An aspartate on a short loop between helices stands out on the target, a PucR family transcriptional regulator from an Acidimicrobiia bacterium. The starting antibody Fv approaches it with both chains. All structures and effects described here come from computer prediction, with no binding measured.

Target sequence: MLGGIIEYDERKDGRLLETLRVYFEANCSQQDAADQLFVHHKTVRYRLTRIEELSGLDLSKHEDRINLDLALKVQSVMDVLAAGV

Starting Fv: VH: EVQLVESGGGLVQPGGSLRLSCAASGYTFSTYYMNWVRQAPGKGLEWVGRIEIDVGFAQYSGKFKGRFTISADTSKNTAYLQMNSLRAEDTAVYYCARARGEFSRSLAVWGQGTLVTVSS VL: DIQMTQSPSSLSASVGDRVTITCRSSQSLISRVNINYLEWYQQKPGKAPKLLIYKASRLESGVPSRFSGSGSGTDFTLTISSLQPEDFATYYCFQSLQLPQTFGQGTKVEIK

Here is the predicted structure of the unmutated complex.
């Protein structure tokens, strides 16, 4: 689910995963996410389109938003465990 | 080959204005953020600001208080730094620097710089 | 604004020496996705800066493997494992986490 996003960010020095996290924290507001990310809201929209392409999910669907948000929370736990090793 | 070439530096009196150009080649101009970084003689590097070229959105270090404006012309593959109300402390070499990737804030490609001297 | 403080301001070393430069930020540079947005740049006299390290520890393409970056949060280190004559330069850390993006004051490395 997140694998394509993570690979993209590593290969391209991207910020898609951060963008998705901030988007969910901003209650799915593209404008509020853009303000927090210091970018134009159209840039957030473009990044979210790339996230949909890479994940195969549709952010207009509630179920897909829930699944991505859950995947982000799992990834955060995995990152904490890797840093402790 | 990716290249950035700054121009437009020179001698200007305090209170004056100057527009710097950053001509870009070897890549799709609008894909990457463009940054301006300056360095006063004998001093360290200072980030001035950046532009998201595709949407024309620029952001600045607050130090410049609306005196500097960053813009771009996609038809000329050129970014600009407009400097107004210049002061002696604005004397520096000005670099443009392109992002490493399309959403990156790392400064991977640099021009050779253009000198701005603000002196009476 | 995030302040970046480097140590030392300058150093002299011989070819073959191991050199370390430290950088300390006034706030954590860890993003919401656990990435440290800290970079190292090299600048030789009369030249533009060159990116060496990004994301605290990732080596930019074409940079010799004797350069390495380490650290997390607020404390970061650039290491040159065996100093070469071409490594005479000033080194800057840089945070790219938030705006304004900010440089350290620089560390000048002189060859004895």
């Amino acid at each position: 689910m997140l694998g394509g996003i993570i690979e993209y960010d590593e290969r391209k020095d991207g910020r898609l995963l951060e963008t998705l996290r901030v988007y969910f924290e901003a209650n799915c507001s593209q404008q509020d996410a853009a303000d927090q990310l210091f970018v134009h809201h159209k840039t957030v929209r473009y990044r979210l389109t790339r996230i949909e392409e890479l994940s195969g999910l549709d952010l207009s669907k509630h179920e897909d938003r829930i699944n991505l948000d859950l995947a982000l929370k799992v990834q955060s736990v995995m990152d904490v465990l890797a840093a402790g090793v | 080959e990716v290249q950035l070439v700054e121009s437009g530096g020179g001698l200007v009196q305090p209170g004056g204005s100057l527009r710097l150009s950053c001509a870009a080649s070897g890549y799709t101009f609008s894909t990457y953020y463009m940054n301006w970084v300056r360095q006063a003689p004998g001093k360290g590097l200072e980030w001035v600001g950046r532009i998201e070229i595709d949407v024309g959105f620029a952001q600045y270090s607050g130090k410049f208080k609306g005196r500097f404006t960053i813009s771009a012309d996609t038809s000329k593959n050129t970014a600009y730094l407009q400097m107004n109300s210049l002061r002696a402390e604005d004397t520096a070499v000005y670099y443009c620097a392109r992002a490493r990737g399309e959403f990156s804030r790392s400064l991977a490609v640099w021009g050779q710089g253009t000198l701005v001297t603000v002196s009476s | 604004d995030i302040q970046m403080t480097q140590s030392p301001s300058s150093l002299s070393a011989s070819v073959g020496d191991r050199v370390t430069i430290t950088c300390r930020s006034s706030q954590s540079l860890i993003s919401r996705v656990n990435i440290n947005y800290l970079e190292w740049y090299q600048q030789k006299p009369g030249k533009a800066p060159k990116l060496l390290i990004y994301k605290a520890s990732r080596l930019e393409s074409g940079v010799p493997s004797r350069f390495s970056g380490s650290g997390s949060g607020t404390d970061f280190t650039l290491t040159i494992s065996s100093l070469q004559p071409e490594d005479f330069a000033t080194y800057y850390c840089f945070q790219s986490l938030q705006l304004p993006q900010t440089f350290g004051q620089g560390t000048k490395v002189e060859i004895k």

Numbering runs sequentially along each chain, making that aspartate target D13. Each candidate is built on, and compared with, the working design, the best so far.

How should the candidate with heavy-chain F57L and R100Y rank against the starting design?

Prediction: Far below it. F57, in CDR-H2, rests against target V39 and H40, while R100, in CDR-H3, only grazes target R11 and D13. Leucine may cover less surface than the ring, but the candidate has no reliable pose in which to check this.

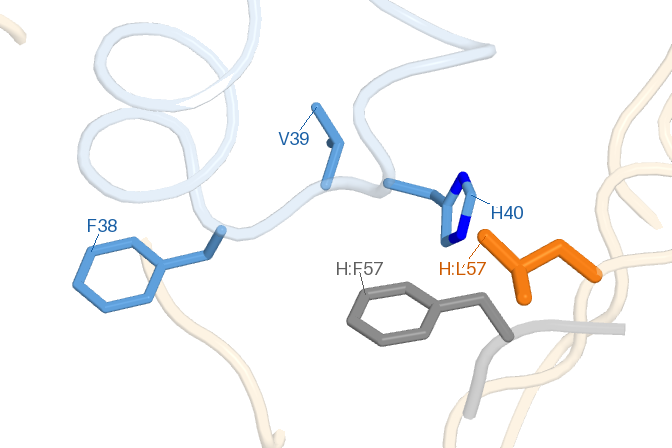
Heavy-chain F57L near target F38, V39 and H40, with the old side chain gray, the new one orange and target residues blue. Each close-up shows one of several predicted models, with close polar atoms joined by dashes; a bond that most other predictions lack is treated as absent in the text.

Does binding survive light-chain R32K and V33K intact?

Prediction: No, it weakens greatly. In CDR-L1, R32 forms a salt bridge with target E25, and V33 lies against target L17 and E18. A charged lysine may suit valine's partly nonpolar site poorly, though the new contacts are uncertain.

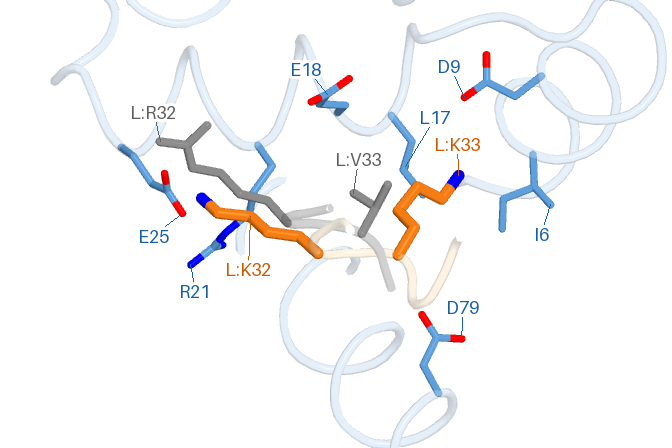
Light-chain R32K and V33K, overlaid on the earlier pose, near target L17, E18, R21 and E25.

True or false: the candidate with light-chain R58H and S96Y binds less tightly than the working design?

Prediction: True, it binds less tightly. R58, in CDR-L2, pairs with target E10, and the backbone of S96, in CDR-L3, hydrogen-bonds to target R15. Histidine is shorter and usually neutral, and tyrosine could crowd its site, but no dependable structure confirms either explanation.

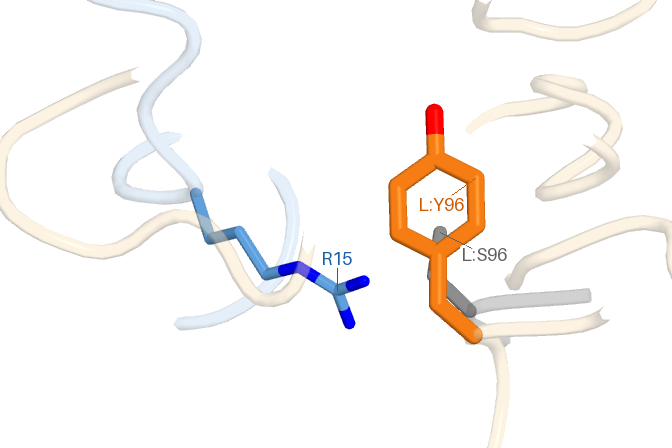
Light-chain S96Y beside target R15.

Would heavy-chain F57K and Q59I, with light-chain R32W, help or hurt the interaction?

Prediction: Hurt, badly. These remove the ring against target V39 and H40, a glutamine brushing target F38, and the charge facing target E25. The model cannot place this candidate with confidence, leaving the cause open.

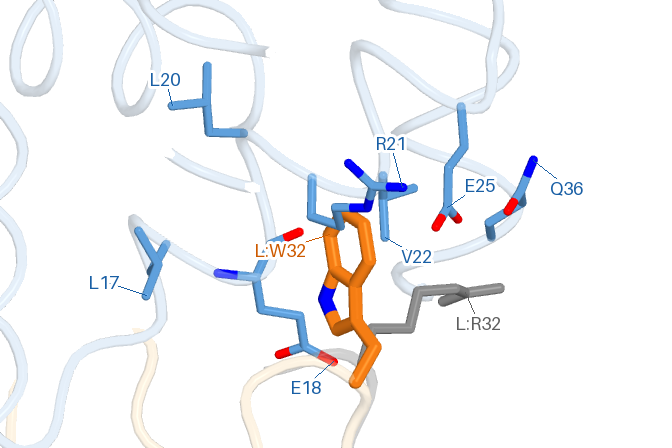
Light-chain R32W, overlaid on the earlier pose, near target R21, V22, E25 and Q36.

Is the interaction likely to be reinforced by heavy-chain Y33M and R100K?

Prediction: Yes, likely reinforced. Methionine in CDR-H1 gives up tyrosine's hydrogen bond to target R47, but K100 settles against target D13. Heavy-chain F103 also reaches target R50, and light-chain S96 adds a hydrogen bond to target R15. A closer fit around CDR-H3 may outweigh the loss. Both substitutions enter the working design.

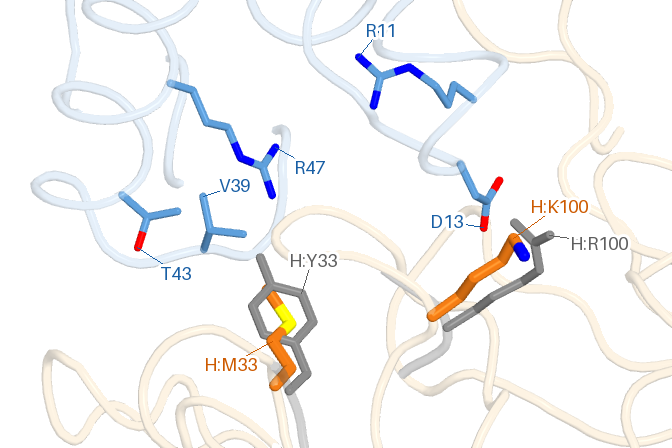
Heavy-chain Y33M and R100K near target D13, V39 and R47.

Where should the candidate with light-chain V33T and N34G rank?

Prediction: Far below the working design. V33 now lies against target L17, E18 and R21, and N34 against target D79. Threonine makes the first site more polar and glycine may loosen the loop, though the resulting pose is too uncertain to tell.

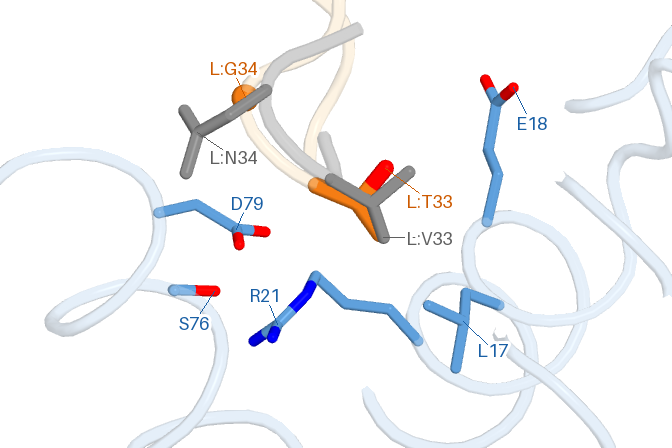
Light-chain V33T and N34G near target L17, E18, R21 and D79.

Does binding survive heavy-chain F57Y and R105N, with light-chain R32V, intact?

Prediction: Yes, and it improves. Y57 keeps a ring on target V39 and H40. N105, in CDR-H3, loses a hydrogen bond to the target L37 backbone but still meets target R15, now without a like charge, which plausibly helps. V32 trades the bridge to target E25 for packing on target R21, and light-chain Y37 gains a hydrogen bond to target E18. All three substitutions are kept, their separate effects unknown.

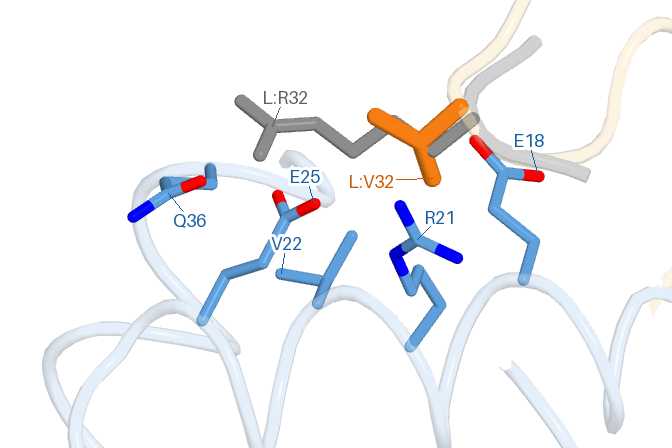
Light-chain R32V near target E18, R21, V22 and E25.

True or false: heavy-chain Y57T with light-chain Y37R loosens binding?

Prediction: True, by a wide margin. T57 loses target V39, and heavy-chain E52 loses its hydrogen bond to the target H40 backbone. R37, in CDR-L1, forms salt bridges with target D13 and E18 but puts positive charge beside target R15. The new bridges apparently cannot offset these costs.

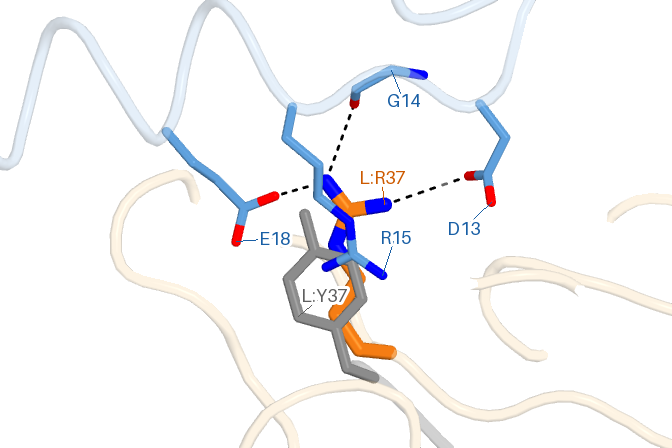
Light-chain Y37R among target D13, G14, R15 and E18.

Would light-chain V33P and Y37W help or hurt?

Prediction: Hurt. P33 leaves target L17, E18 and R21 for target S76 and D79. W37 still lies against target R15 but lacks tyrosine's hydrogen bond to target E18. Light-chain S31 and V32 pick up that glutamate, suggesting a rearranged loop that fits less well.

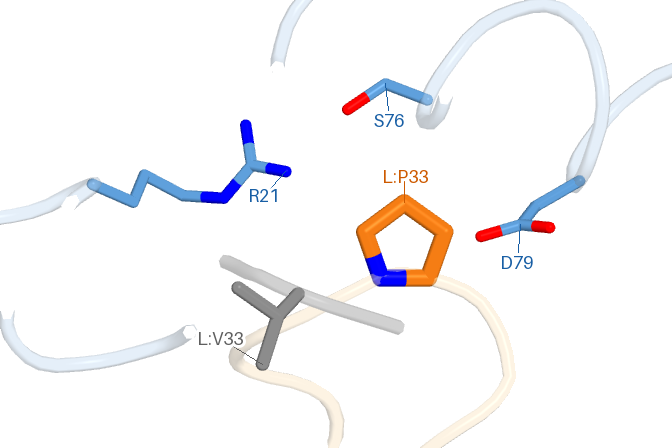
Light-chain V33P, with the old binder overlaid on the new pose, near target R21, S76 and D79.

Are heavy-chain E102G and S106T, with light-chain L99F, likely to reinforce the interaction?

Prediction: No, they likely undermine it severely. Glycine in CDR-H3 forfeits a hydrogen bond to target Y46 and a salt bridge with target R50, a plausible source of the decline. T106 gains a hydrogen bond to target D13, and F99 stays against target F38, as leucine does.

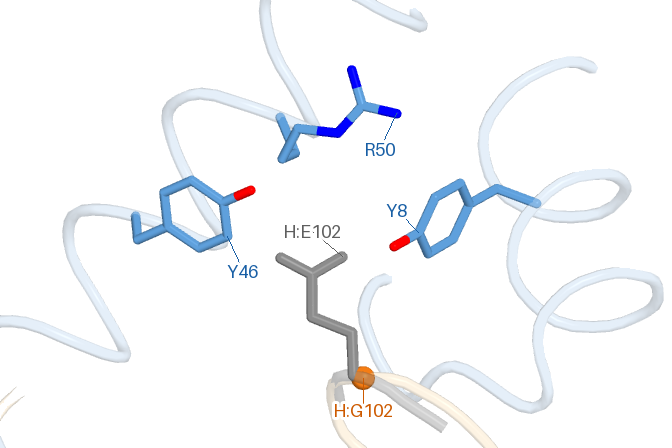
Heavy-chain E102G near target Y8, Y46 and R50.

How does the candidate with heavy-chain S104N and light-chain Y37P compare with the working design?

Prediction: It ranks far below. S104, in CDR-H3, fits against target D13 and hydrogen-bonds to it, while Y37 spans target R15 and E18. Asparagine needs more room and proline lacks tyrosine's reach, but no trustworthy pose shows which matters.

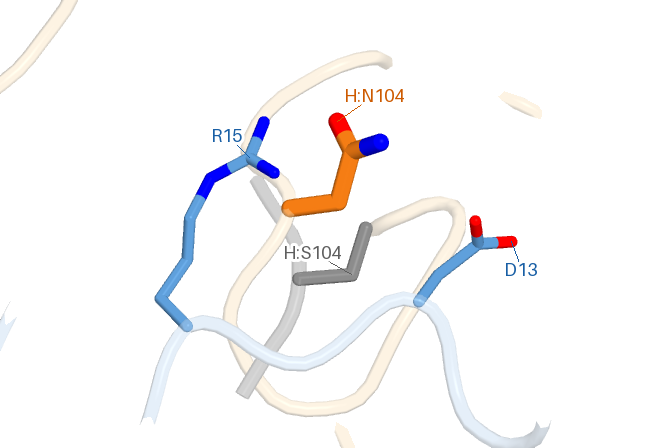
Heavy-chain S104N beside target D13 and R15.

Does binding come through heavy-chain S104D and light-chain S31K intact?

Prediction: No, it weakens sharply. S31, in CDR-L1, only skims target E18. Replacing the hydroxyl beside target D13 with another carboxylate could cause repulsion, although the candidate's placement is unresolved.

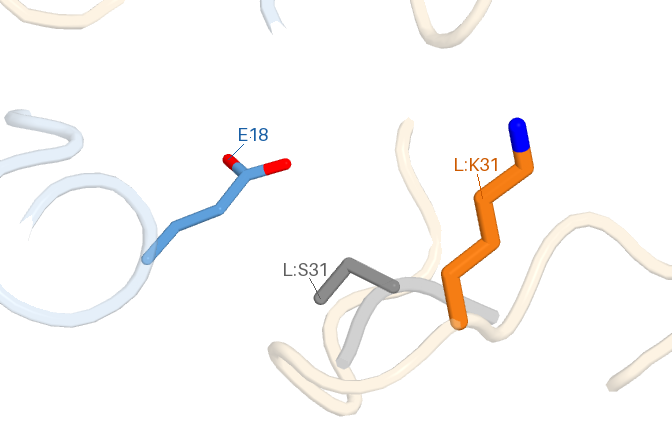
Light-chain S31K, overlaid on the earlier pose, near target E18.

True or false: heavy-chain S104T with light-chain Q98K gives weaker binding?

Prediction: True, much weaker. T104 touches target D13 and G14 without serine's hydrogen bond, while K98, in CDR-L3, keeps glutamine's contact with target F38. Heavy-chain N105 and the light-chain S96 backbone lose contacts with target R15, so even an added methyl may disturb this spot.

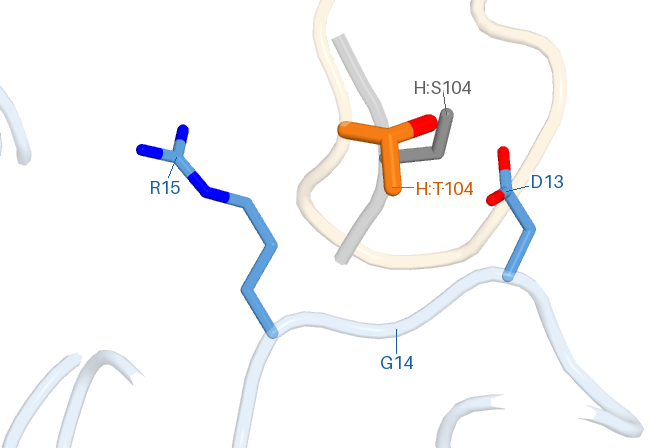
Heavy-chain S104T beside target D13, G14 and R15.

Would light-chain Y54E and S96Q help or hurt?

Prediction: Hurt. The framework tyrosine lying against target D13 becomes a like charge that probably repels it. Q96 scarcely reaches target R15, losing serine's hydrogen bonds, although light-chain Y37 gains one there.

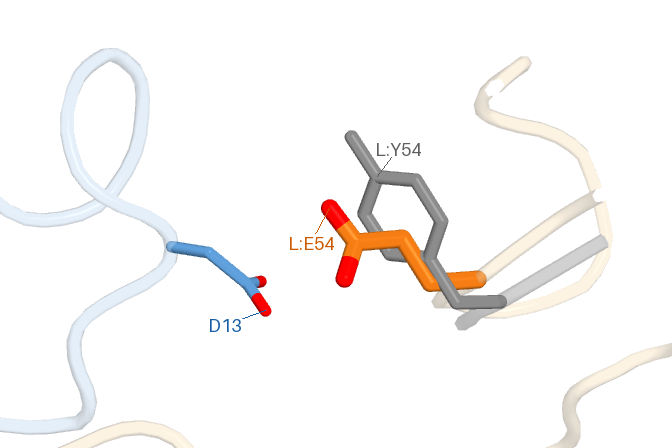
Light-chain Y54E beside target D13.

Is the interaction likely to be reinforced by heavy-chain K100R and S104R, with light-chain L97A?

Prediction: No, likely much undermined. Both arginines form salt bridges with target D13, and A97, like leucine, makes only glancing contact. However, heavy-chain E102 loses its bridge to target R50, and heavy-chain F103 leaves target Y8. The added bulk may displace CDR-H3.

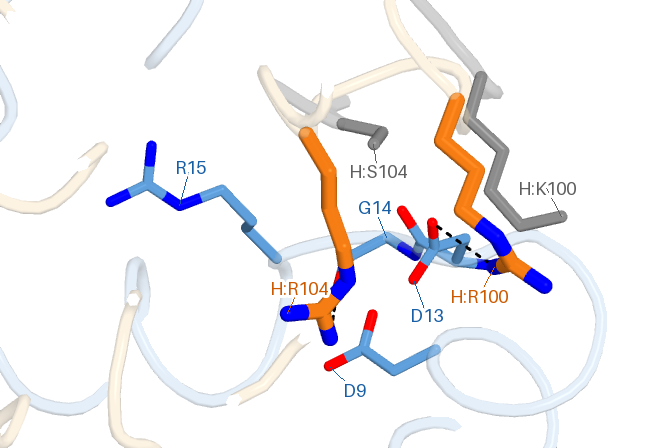
Heavy-chain S104R and K100R near target D9, D13, G14 and R15.

How should the candidate with heavy-chain S106T and light-chain I30R rank?

Prediction: Above the working design. T106 turns a marginal contact with target D13 into a hydrogen bond, while neither side chain at light-chain position 30 holds a steady target contact. Threonine is the more visible explanation, but it is never tested alone and also appears in the much poorer candidate carrying E102G and L99F. Both substitutions are carried forward.

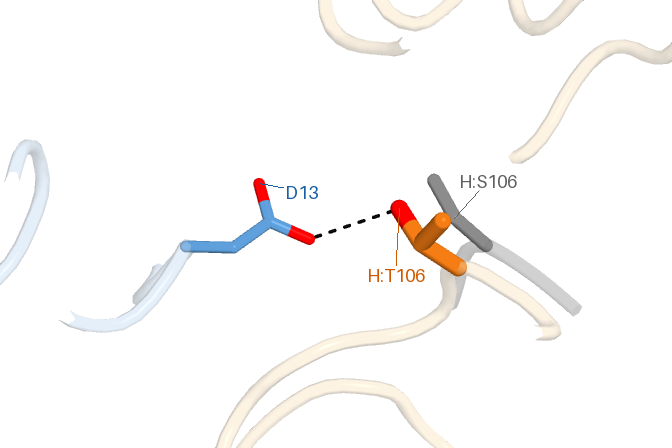
Heavy-chain S106T beside target D13.

Does binding survive heavy-chain Y57T and light-chain N34R intact?

Prediction: No, it falls steeply. T57 again keeps target H40 but loses target V39. R34 remains at the fringe, near target D79 and V80, without forming a salt bridge. The repeated decline with threonine suggests that the ring matters.

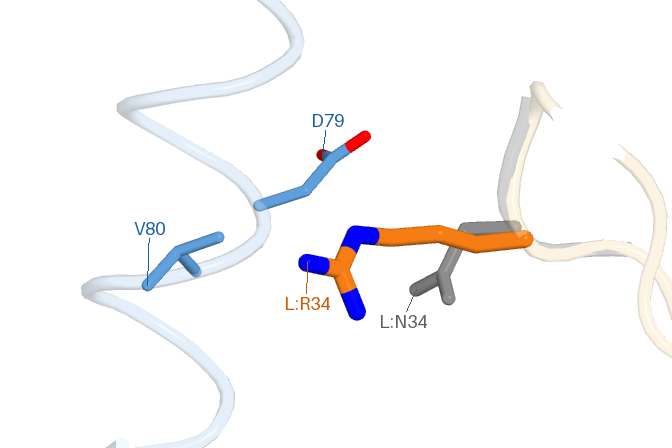
Light-chain N34R near target D79 and V80.

True or false: heavy-chain E52G and G101D, with light-chain Y54K, weaken binding?

Prediction: True, and greatly. Glycine removes the CDR-H2 side chain that hydrogen-bonds to target T43 and the target H40 backbone. D101 adds bulk and charge near target K12, and K54 replaces the ring against target D13. Without a credible pose, their effects cannot be separated.

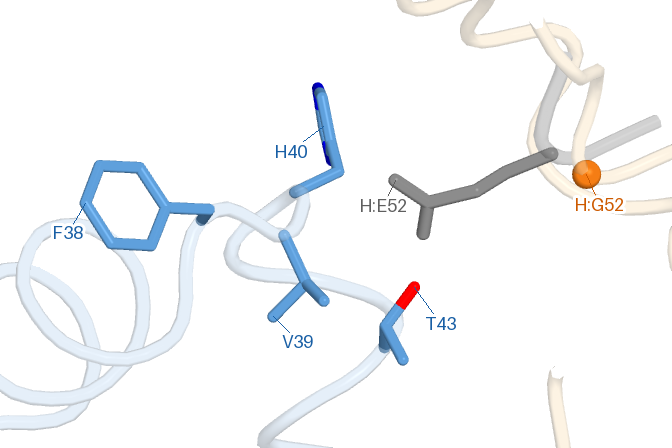
Heavy-chain E52G near target F38, V39, H40 and T43.

The best design overall carries heavy-chain Y33M, F57Y, R100K, R105N and S106T, and light-chain I30R and R32V. It is predicted to bind far better than the start, with moderate confidence in the modelled interface.

Final Fv: VH: EVQLVESGGGLVQPGGSLRLSCAASGYTFSTYMMNWVRQAPGKGLEWVGRIEIDVGYAQYSGKFKGRFTISADTSKNTAYLQMNSLRAEDTAVYYCARAKGEFSNTLAVWGQGTLVTVSS VL: DIQMTQSPSSLSASVGDRVTITCRSSQSLRSVVNINYLEWYQQKPGKAPKLLIYKASRLESGVPSRFSGSGSGTDFTLTISSLQPEDFATYYCFQSLQLPQTFGQGTKVEIK

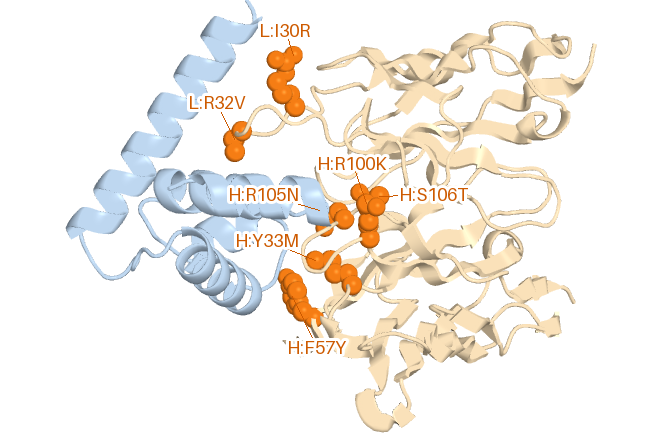
The final complex, with the target pale blue, the binder pale orange and side chains that differ from the start as orange spheres.

Because substitutions come in groups, preferences at single positions are inferences. Around target D13, the predictions favor small hydroxyl side chains, heavy-chain S104 and T106, supported by heavy-chain K100 and light-chain Y54 and K55. At target R15 they favor neutral partners: heavy-chain N105 and light-chain S96 and Y37, the last also bonding to target E18.

Heavy-chain F103 supplies a ring among target Y8, L16, Y46 and R47, with heavy-chain E102 countering the charge of target R50. The target loop from F38 to H40 suits an aromatic at heavy-chain 57, hydrogen bonds from heavy-chain R50 and E52, and packing from light-chain Q98 and L99. Compact valines at light-chain 32 and 33 suit the helix bearing target L17 and R21, while light-chain R58 pairs with target E10.

The predictions argue against enlarging heavy-chain S104, removing the ring at heavy-chain 57, or cutting heavy-chain E52 or E102 back to glycine. They also discourage acids beside target D13, positive charge beside target R15, and extra salt bridges that come at the expense of the existing fit.